Substitutions in a nanobody against 5-formyltetrahydrofolate cyclo-ligase

The target is 5-formyltetrahydrofolate cyclo-ligase from Corynebacterium: MQQSDGASGGYDGAFGSHSAGNSIADHKKGYRRRIRRMRRELSDATLRAWDEQLVAQLVTAIDDIATTLQRTDDEPLVIATYLPVANEPGAHTPDGFIPSLLSALDERIPCRAVIPRVEDKRQLSWHPWSPDSLVTTSFGIREPDKRSTPAPFDNVDIAIVPALAYDLAGYRLGQGGGYYDRALAARQSSFFHAIGLVHPHEILPTVPHDDWDVQLTTVVTALGRHRFLGS

The starting nanobody, numbered sequentially along its chain, is: EVQLVESGGGLVQPGGSLTLSCAASGFDLEWYWMAWYRQAPGKKRELVAAISPLGYAKYMDSVKGRFTISRDNAKNSVYLQMNSLRAEDTAVYYCARPGPYENLRPSWGQGTLVTVSS

A model of the two together, with the target as the first chain:
């Protein structure tokens, strides 16, 4: 038994931000380590096979969501997405994750993508993606040119939200920086939806979470979509 | 074709133990949730335990601390260790690949009977 905030004896680990013997933050670290280890064990063949199916699953989910959005017909659907690397979902898409997704969607709905750029340690800015919009940082990372005009996140219709895991209640386990938690907390509009994105084995019964962590209603994997119903 | 074959049921006295096994074929167990359900006569089928591909488990309240679900991906098999058995645990137990995804229908085994009686 230990409690990081010094809660009284009448305060059980089943309440608030603590569980039996360890803090929520400690439990999150353990889950992250296990999931990252499993990702390192995935073969390139498995990742490629999943990513071929993942684009189709996302197109179906985006199509379904788009029919519920209140948008003007004269503007493209704005999708916030990400640049997957290494063993992340989408990183082994043969022609690139974003180009494949946009190409598949273009047959159905005019759309464009925005992608994040890390600003200060916990803020994201969003920038239009195009085949020529990326620059390489001094660390070898591909990201949007900081000189590009940012797109306001309030203009995003659908956000693809990567994570290490999602649970059956819609809580996400992210990398630990809090970037998406901040961005999602600012959006409470019926004109906005978020789709969680993980590998098939990364939907768990529960993940450690705090009271303020955001819950999503939809998660997509290569194997299909899961919608979280009720609270 | 997906097939799930349960074994290990039988008659046991209260307080006893049984291990149920489920052999899966037709799919790679490694990437799927697996579960055990049970159905007593005249009752609805109820979830007993579920296990994620990563091995994280969830249990119904009445079996927590007594039952343990596990998986062996190399053998494409799932197990349910049942300890401290009670009369109310008497049921047909089913192995299942539940369908947490909208596009994946559940698959069921034929079931194995567990009778807890003195």
């Amino acid at each position: 038994m230990q409690q990081s905030d010094g809660a009284s004896g009448g305060y059980d680990g089943a309440f608030g931000s603590h569980s039996a013997g360890n803090s929520i933050a400690d439990h999150k670290k353990g889950y992250r380590r296990r999931i990252r280890r499993m990702r390192r064990e995935l073969s390139d063949a498995t990742l490629r096979a999943w990513d071929e199916q993942l684009v189709a699953q996302l197109v179906t989910a985006i199509d379904d969501i788009a029919t519920t959005l209140q948008r003007t017909d004269d503007e493209p659907l704005v999708i916030a997405t990400y640049l997957p690397v290494a063993n992340e979902p989408g990183a082994h898409t043969p022609d690139g994750f974003i180009p494949s997704l946009l190409s598949a969607l273009d047959e159905r709905i005019p759309c464009r993508a925005v992608i994040p750029r890390v600003e200060d340690k916990r803020q994201l800015s969003w920038h239009p993606w195009s085949p020529d919009s990326l620059v390489t940082t001094s660390f070898g990372i591909r990201e949007p040119d900081k000189r590009s005009t940012p797109a306001p996140f309030d203009n995003v219709d659908i956000a693809i939200v990567p994570a290490l895991a999602y649970d059956l209640a819609g809580y996400r386990l992210g990398q630990g920086g809090g970037y998406y938690d901040r961005a999602l907390a600012a959006r409470q509009s019926s004109f906005f939806h978020a789709i969680g994105l993980v590998h098939p084995h990364e939907i768990l019964p529960t993940v450690p979470h705090d009271d303020w962590d955001v819950q999503l209603t939809t998660v997509v994997t290569a194997l299909g979509r899961h919608r979280f119903l009720g609270s | 074709e997906v097939q799930l074959v349960e074994s290990g049921g039988g008659l046991v006295q209260p307080g006893g133990s049984l291990t149920l096994s489920c052999a899966a074929s037709g799919f790679d167990l490694e990437w799927y949730w697996m579960a055990w359900y049970r159905q007593a006569p005249g009752k609805k089928r109820e979830l007993v335990a579920a296990i994620s591909p990563l091995g994280y488990a969830k249990y119904m309240d009445s079996v927590k601390g007594r039952f343990t679900i596990s998986r062996d991906n190399a053998k494409n098999s799932v197990y349910l260790q049942m300890n401290s058995l009670r009369a109310e645990d008497t049921a047909v137990y089913y192995c299942a690949r539940p369908g947490p995804y909208e596009n994946l229908r559940p698959s069921w085994g034929q079931g194995t009977l567990v009778t807890v009686s003195s």

None of these binders has been made or assayed, so every structure and every effect on binding is a prediction.

1. The first candidate is W31L+L54P. The binder's W31, in CDR1, rests against target L42, W50 and H201. Its L54, in CDR2, touches target M38, H201 and L204, and hydrogen-bonds through its backbone to R34. The candidate ranks lower than the starting design, which remains the baseline. No reliable pose emerges. Leucine offers less surface than tryptophan and proline restricts the backbone, so either substitution could be responsible.

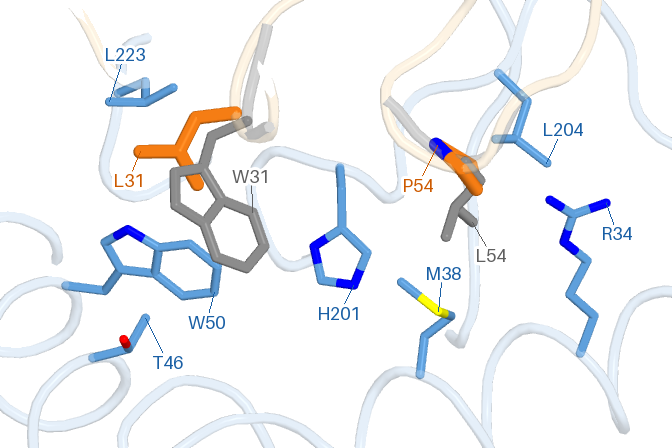
W31L+L54P laid onto the starting pose near target R34, M38, T46, W50, H201, L204 and L223, with old side chains gray, new ones orange and target residues blue. Only one of the repeated predictions is pictured each time, with dashes for its possible hydrogen bonds; the discussion ignores those that don't recur across predictions.

2. E30R reverses the charge of a CDR1 residue that has no lasting contact with the target. It ranks far higher and becomes the baseline. The arginine finds no steady partner either, so direct contacts do not explain the gain, although a longer-range electrostatic effect is possible.

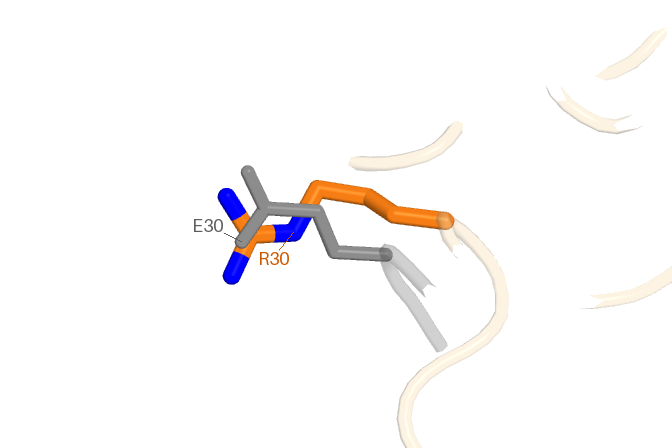
E30R, with no target residue near enough to be drawn.

3. Y32W+Y59Q changes two binder tyrosines: Y32 in CDR1 lies against target L223, and Y59 in CDR2 grazes target Y11. The pair ranks lower and is dropped. W32 still meets L223, while Q59 has no stable contact. Binder residues 99 to 101 rearrange their contacts, gaining backbone hydrogen bonds to target R227 but losing one to H226. The bulkier tryptophan may nudge CDR3, though neither substitution is tested alone.

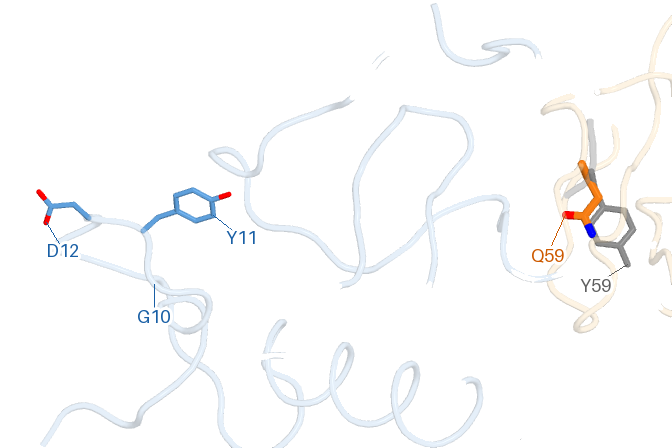
Y59Q beside target G10, Y11 and D12.

4. A57K puts a long, positive side chain at a CDR2 position with no regular target contact. This candidate ranks lower, so alanine stays. The lysine only brushes target P205, and the binder's neighboring K58 loses its contact with that proline. The substitution seems to disturb existing packing while adding little.

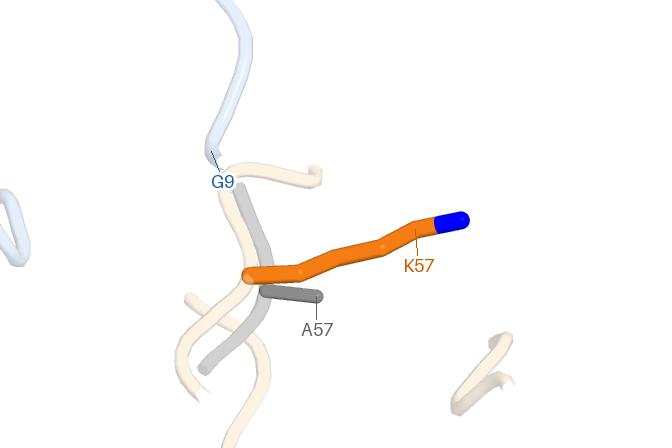
A57K with target G9.

5. Y101L replaces a CDR3 tyrosine that nestles among target I203, T221, L223, G224 and R225 and hydrogen-bonds to T221. The result ranks far lower and is discarded. The binder can no longer be placed with confidence. Leucine is hydrophobic but lacks the ring's reach and the hydroxyl, one or both of which probably anchor this loop.

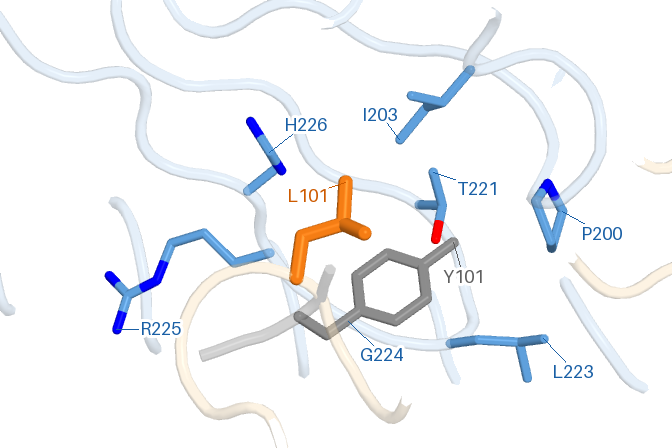
Y101L among target P200, I203, T221, L223, G224, R225 and H226.

6. Y56F removes the hydroxyl from a CDR2 tyrosine that contacts target Y31, R34, L204 and P205 and hydrogen-bonds to R34. It ranks lower, leaving the baseline as it is. In a shifted pose, the ring keeps Y31, L204 and P205 but loses R34. This suggests that the hydroxyl helps by tying the ring to the arginine.

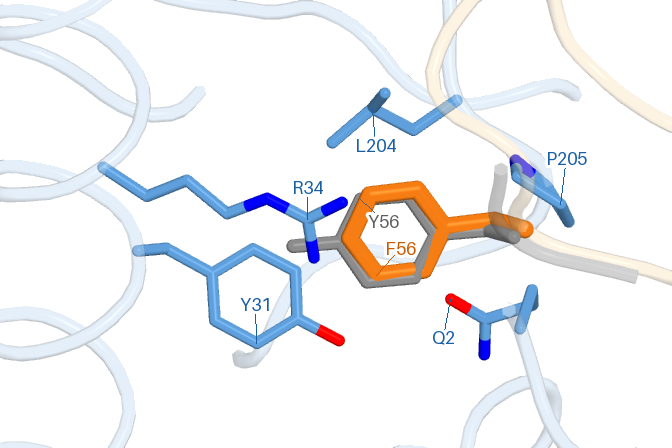
Y56F with target Q2, Y31, R34, L204 and P205.

7. P100N+E102H alters CDR3. Binder P100 touches target H226 and hydrogen-bonds to it through the backbone. Binder E102 pairs backbone to backbone with target R225 and forms salt bridges with R225 and R227. Ranking far lower, the candidate is set aside. Its pose is uncertain. Removing a negative charge beside two arginines is a plausible cause, but the asparagine may contribute.

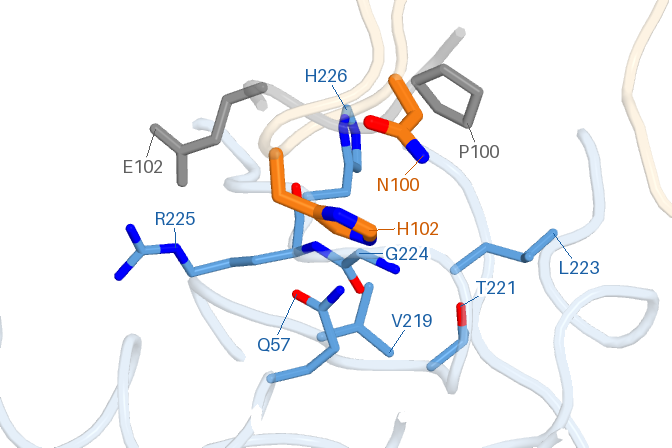
P100N+E102H laid onto the baseline pose near target Q57, V219, T221, L223, G224, R225 and H226.

8. L54N+E102F replaces both the leucine lying against target M38, H201 and L204 and the glutamate bridging target R225 and R227. The combination ranks far lower and is not kept. It yields no dependable pose. A polar amide probably suits the largely hydrophobic patch poorly, and phenylalanine cannot form salt bridges, but the two costs cannot be separated.

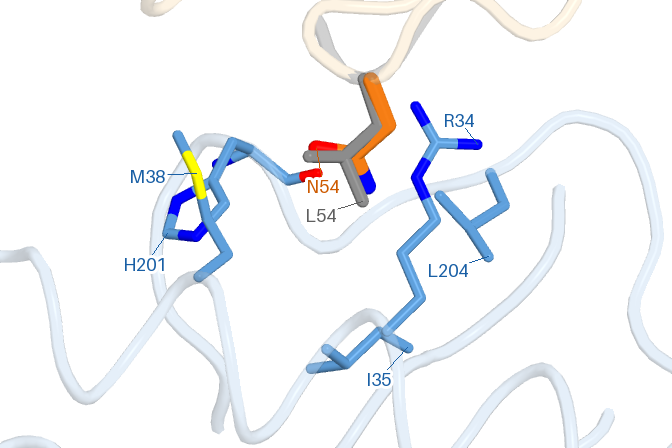
L54N laid onto the baseline pose beside target R34, I35, M38, H201 and L204.

9. Y56N puts a small amide in place of the ring that meets target Y31, R34, L204 and P205. It ranks far lower, and tyrosine is retained. The asparagine hydrogen-bonds to Y31 and touches P205, but the pose moves. Binder R30 gains a salt bridge to target E41, while binder W33 and L54 lose target L168 and H201, respectively. Since phenylalanine costs less, the ring appears to matter as well as the hydroxyl.

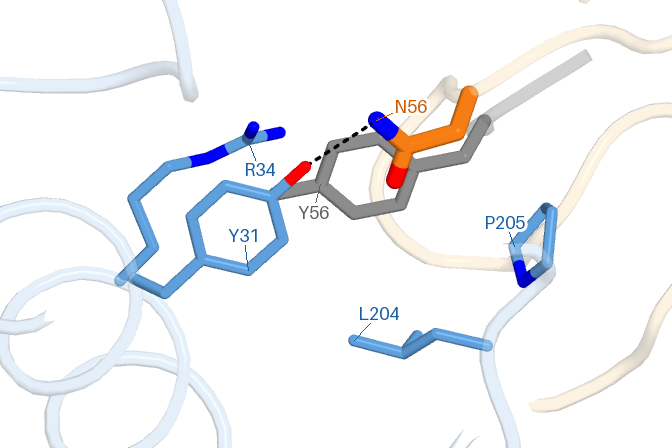
Y56N with target Y31, R34, L204 and P205.

10. S52I enlarges a CDR2 serine that only skims target I203, L204 and P205. The candidate ranks lower, so serine remains. Isoleucine reaches target F15 and P205, but the binder shifts: its Y56 loses target L204 and the hydrogen bond to R34, and its L54 trades target H201 for packing against R34 and I35. Extra bulk here probably displaces well-seated neighbors.

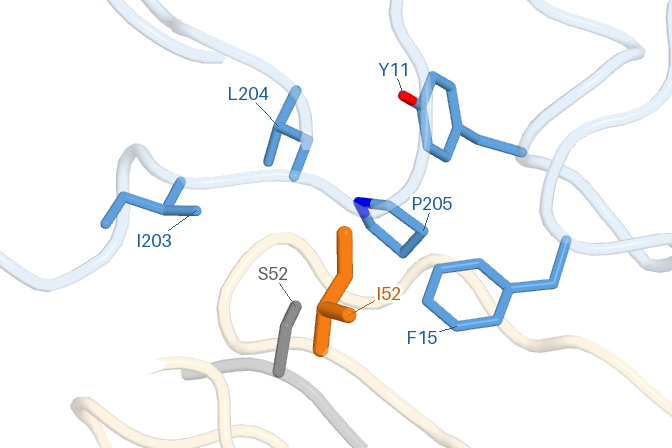
S52I near target Y11, F15, I203, L204 and P205.

11. P53T+L54V changes adjacent CDR2 residues. Both touch target H201, and the leucine also reaches M38 and L204. This pair ranks far lower and is rejected. T53 adds a hydrogen bond to the H201 backbone, and V54 settles against target R34, I35 and M38. In the altered pose, however, binder W33 loses target I203 and L204, including its hydrogen bond to the I203 backbone. That loss may outweigh the new contacts, whichever substitution causes it.

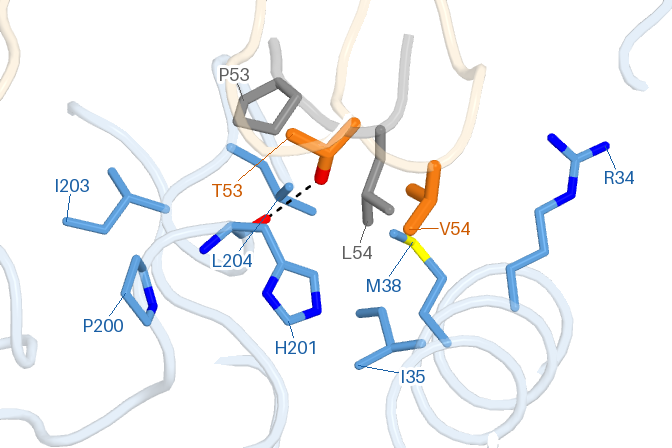
P53T+L54V with target R34, I35, M38, P200, H201, I203 and L204.

12. P100Q replaces the CDR3 proline that leans on target H226 and makes a backbone hydrogen bond to it. It ranks far higher, giving a baseline of E30R+P100Q. Glutamine keeps the hydrogen bond without the packing, while binder K58 and Y101 lose target P205 and I203, respectively. These contacts do not account for the improvement. Removing proline's rigid ring may let the loop adopt a less strained shape.

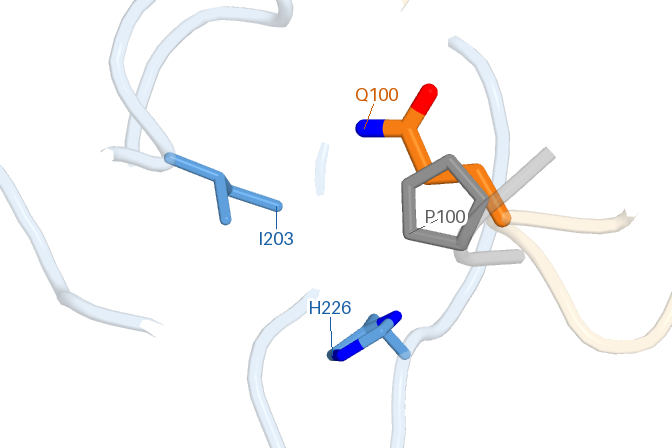
P100Q beside target I203 and H226.

13. E102D shortens the CDR3 glutamate, which in this baseline touches target R225 and R227, with a salt bridge and a backbone hydrogen bond to R225. The candidate ranks about level and is not adopted. Aspartate preserves the backbone bond and forms salt bridges with both arginines, suggesting that charge matters more here than length.

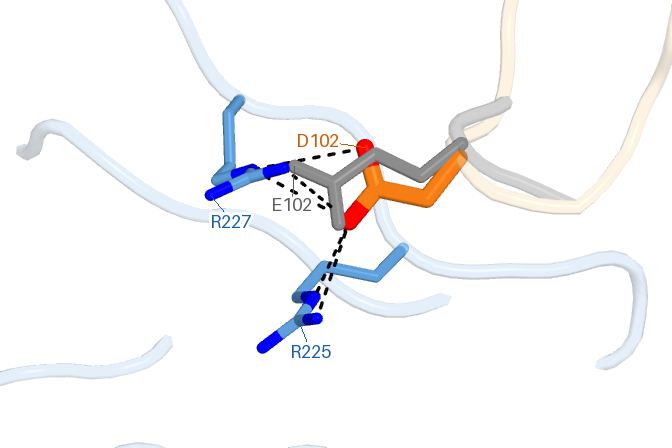
E102D with target R225 and R227.

14. L54M+Q100I changes CDR2 and CDR3 together. Binder L54 contacts target M38, H201 and L204, with a backbone hydrogen bond to R34, while binder Q100 makes only its backbone bond to target H226. The pair ranks higher, and the baseline becomes E30R+L54M+P100I. Methionine gives up L204 and the hydrogen bond but lies along target R34, I35, M38 and H201. Isoleucine keeps the bond to H226 and adds packing there. Binder W31 gains target M38, and binder K58 and Y101 recover P205 and I203. Fuller hydrophobic packing is a likely reason, though neither substitution can be credited alone.

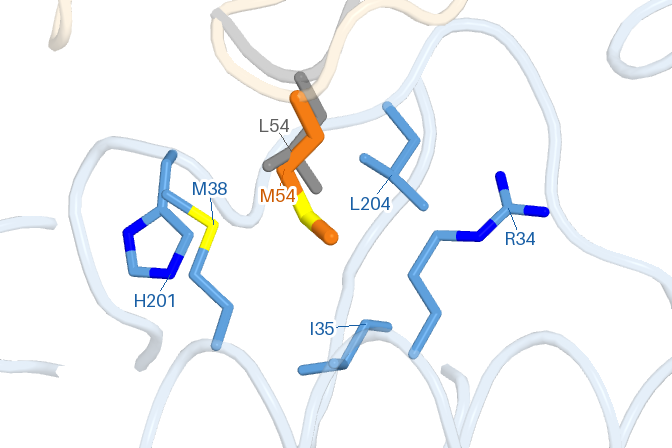
L54M among target R34, I35, M38, H201 and L204.

15. E102D is tried on the new baseline, where the glutamate forms salt bridges with both target R225 and R227. The ranking is essentially unchanged, so glutamate stays. Aspartate holds both bridges and the backbone bond to R225, although binder Y101 slips off target I203. Either acid appears to serve.

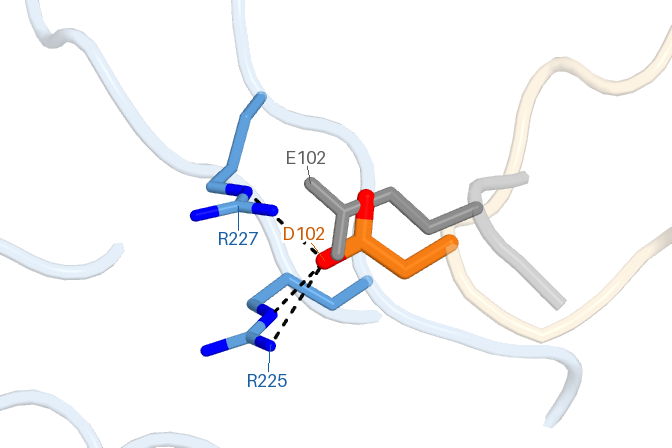
E102D next to target R225 and R227.

The best design, E30R+L54M+P100I, ranks far higher than the start and has a confidently predicted interface: EVQLVESGGGLVQPGGSLTLSCAASGFDLRWYWMAWYRQAPGKKRELVAAISPMGYAKYMDSVKGRFTISRDNAKNSVYLQMNSLRAEDTAVYYCARPGIYENLRPSWGQGTLVTVSS

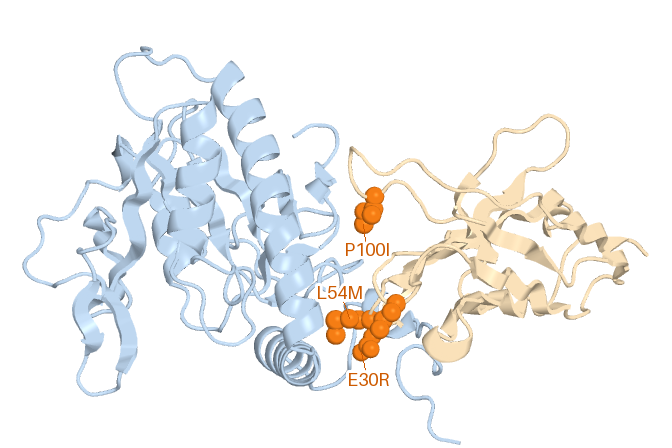
The final complex, with the target pale blue, the binder pale orange and the side chains that differ from the start as orange spheres.

The predictions favor a binder that covers the target's hydrophobic surface with aromatic side chains and answers its arginines with polar or acidic groups. In CDR1, W31 lies on target M38, L42, W50 and H201, Y32 on target L223, and W33 on target L168 and the loop from I203 to P205. Single substitutions support tyrosine at binder positions 56 and 101, where it combines broad packing with hydrogen bonds to target R34 and T221, respectively. At position 102, either glutamate or aspartate suits target R225 and R227.

The largest predicted gains come from arginine at binder position 30 and from glutamine in place of proline at 100, and contacts explain neither. A flexible methionine at 54 together with isoleucine at 100 ranks higher still.

The predictions disfavor shrinking Y56 or Y101, and adding bulk as in S52I or A57K. Candidates that lose the acid at 102, or carry proline, asparagine or valine at 54, also rank lower, though always alongside a second substitution. A new contact is best judged by whether the binder's W33, Y56 and Y101 stay seated around it.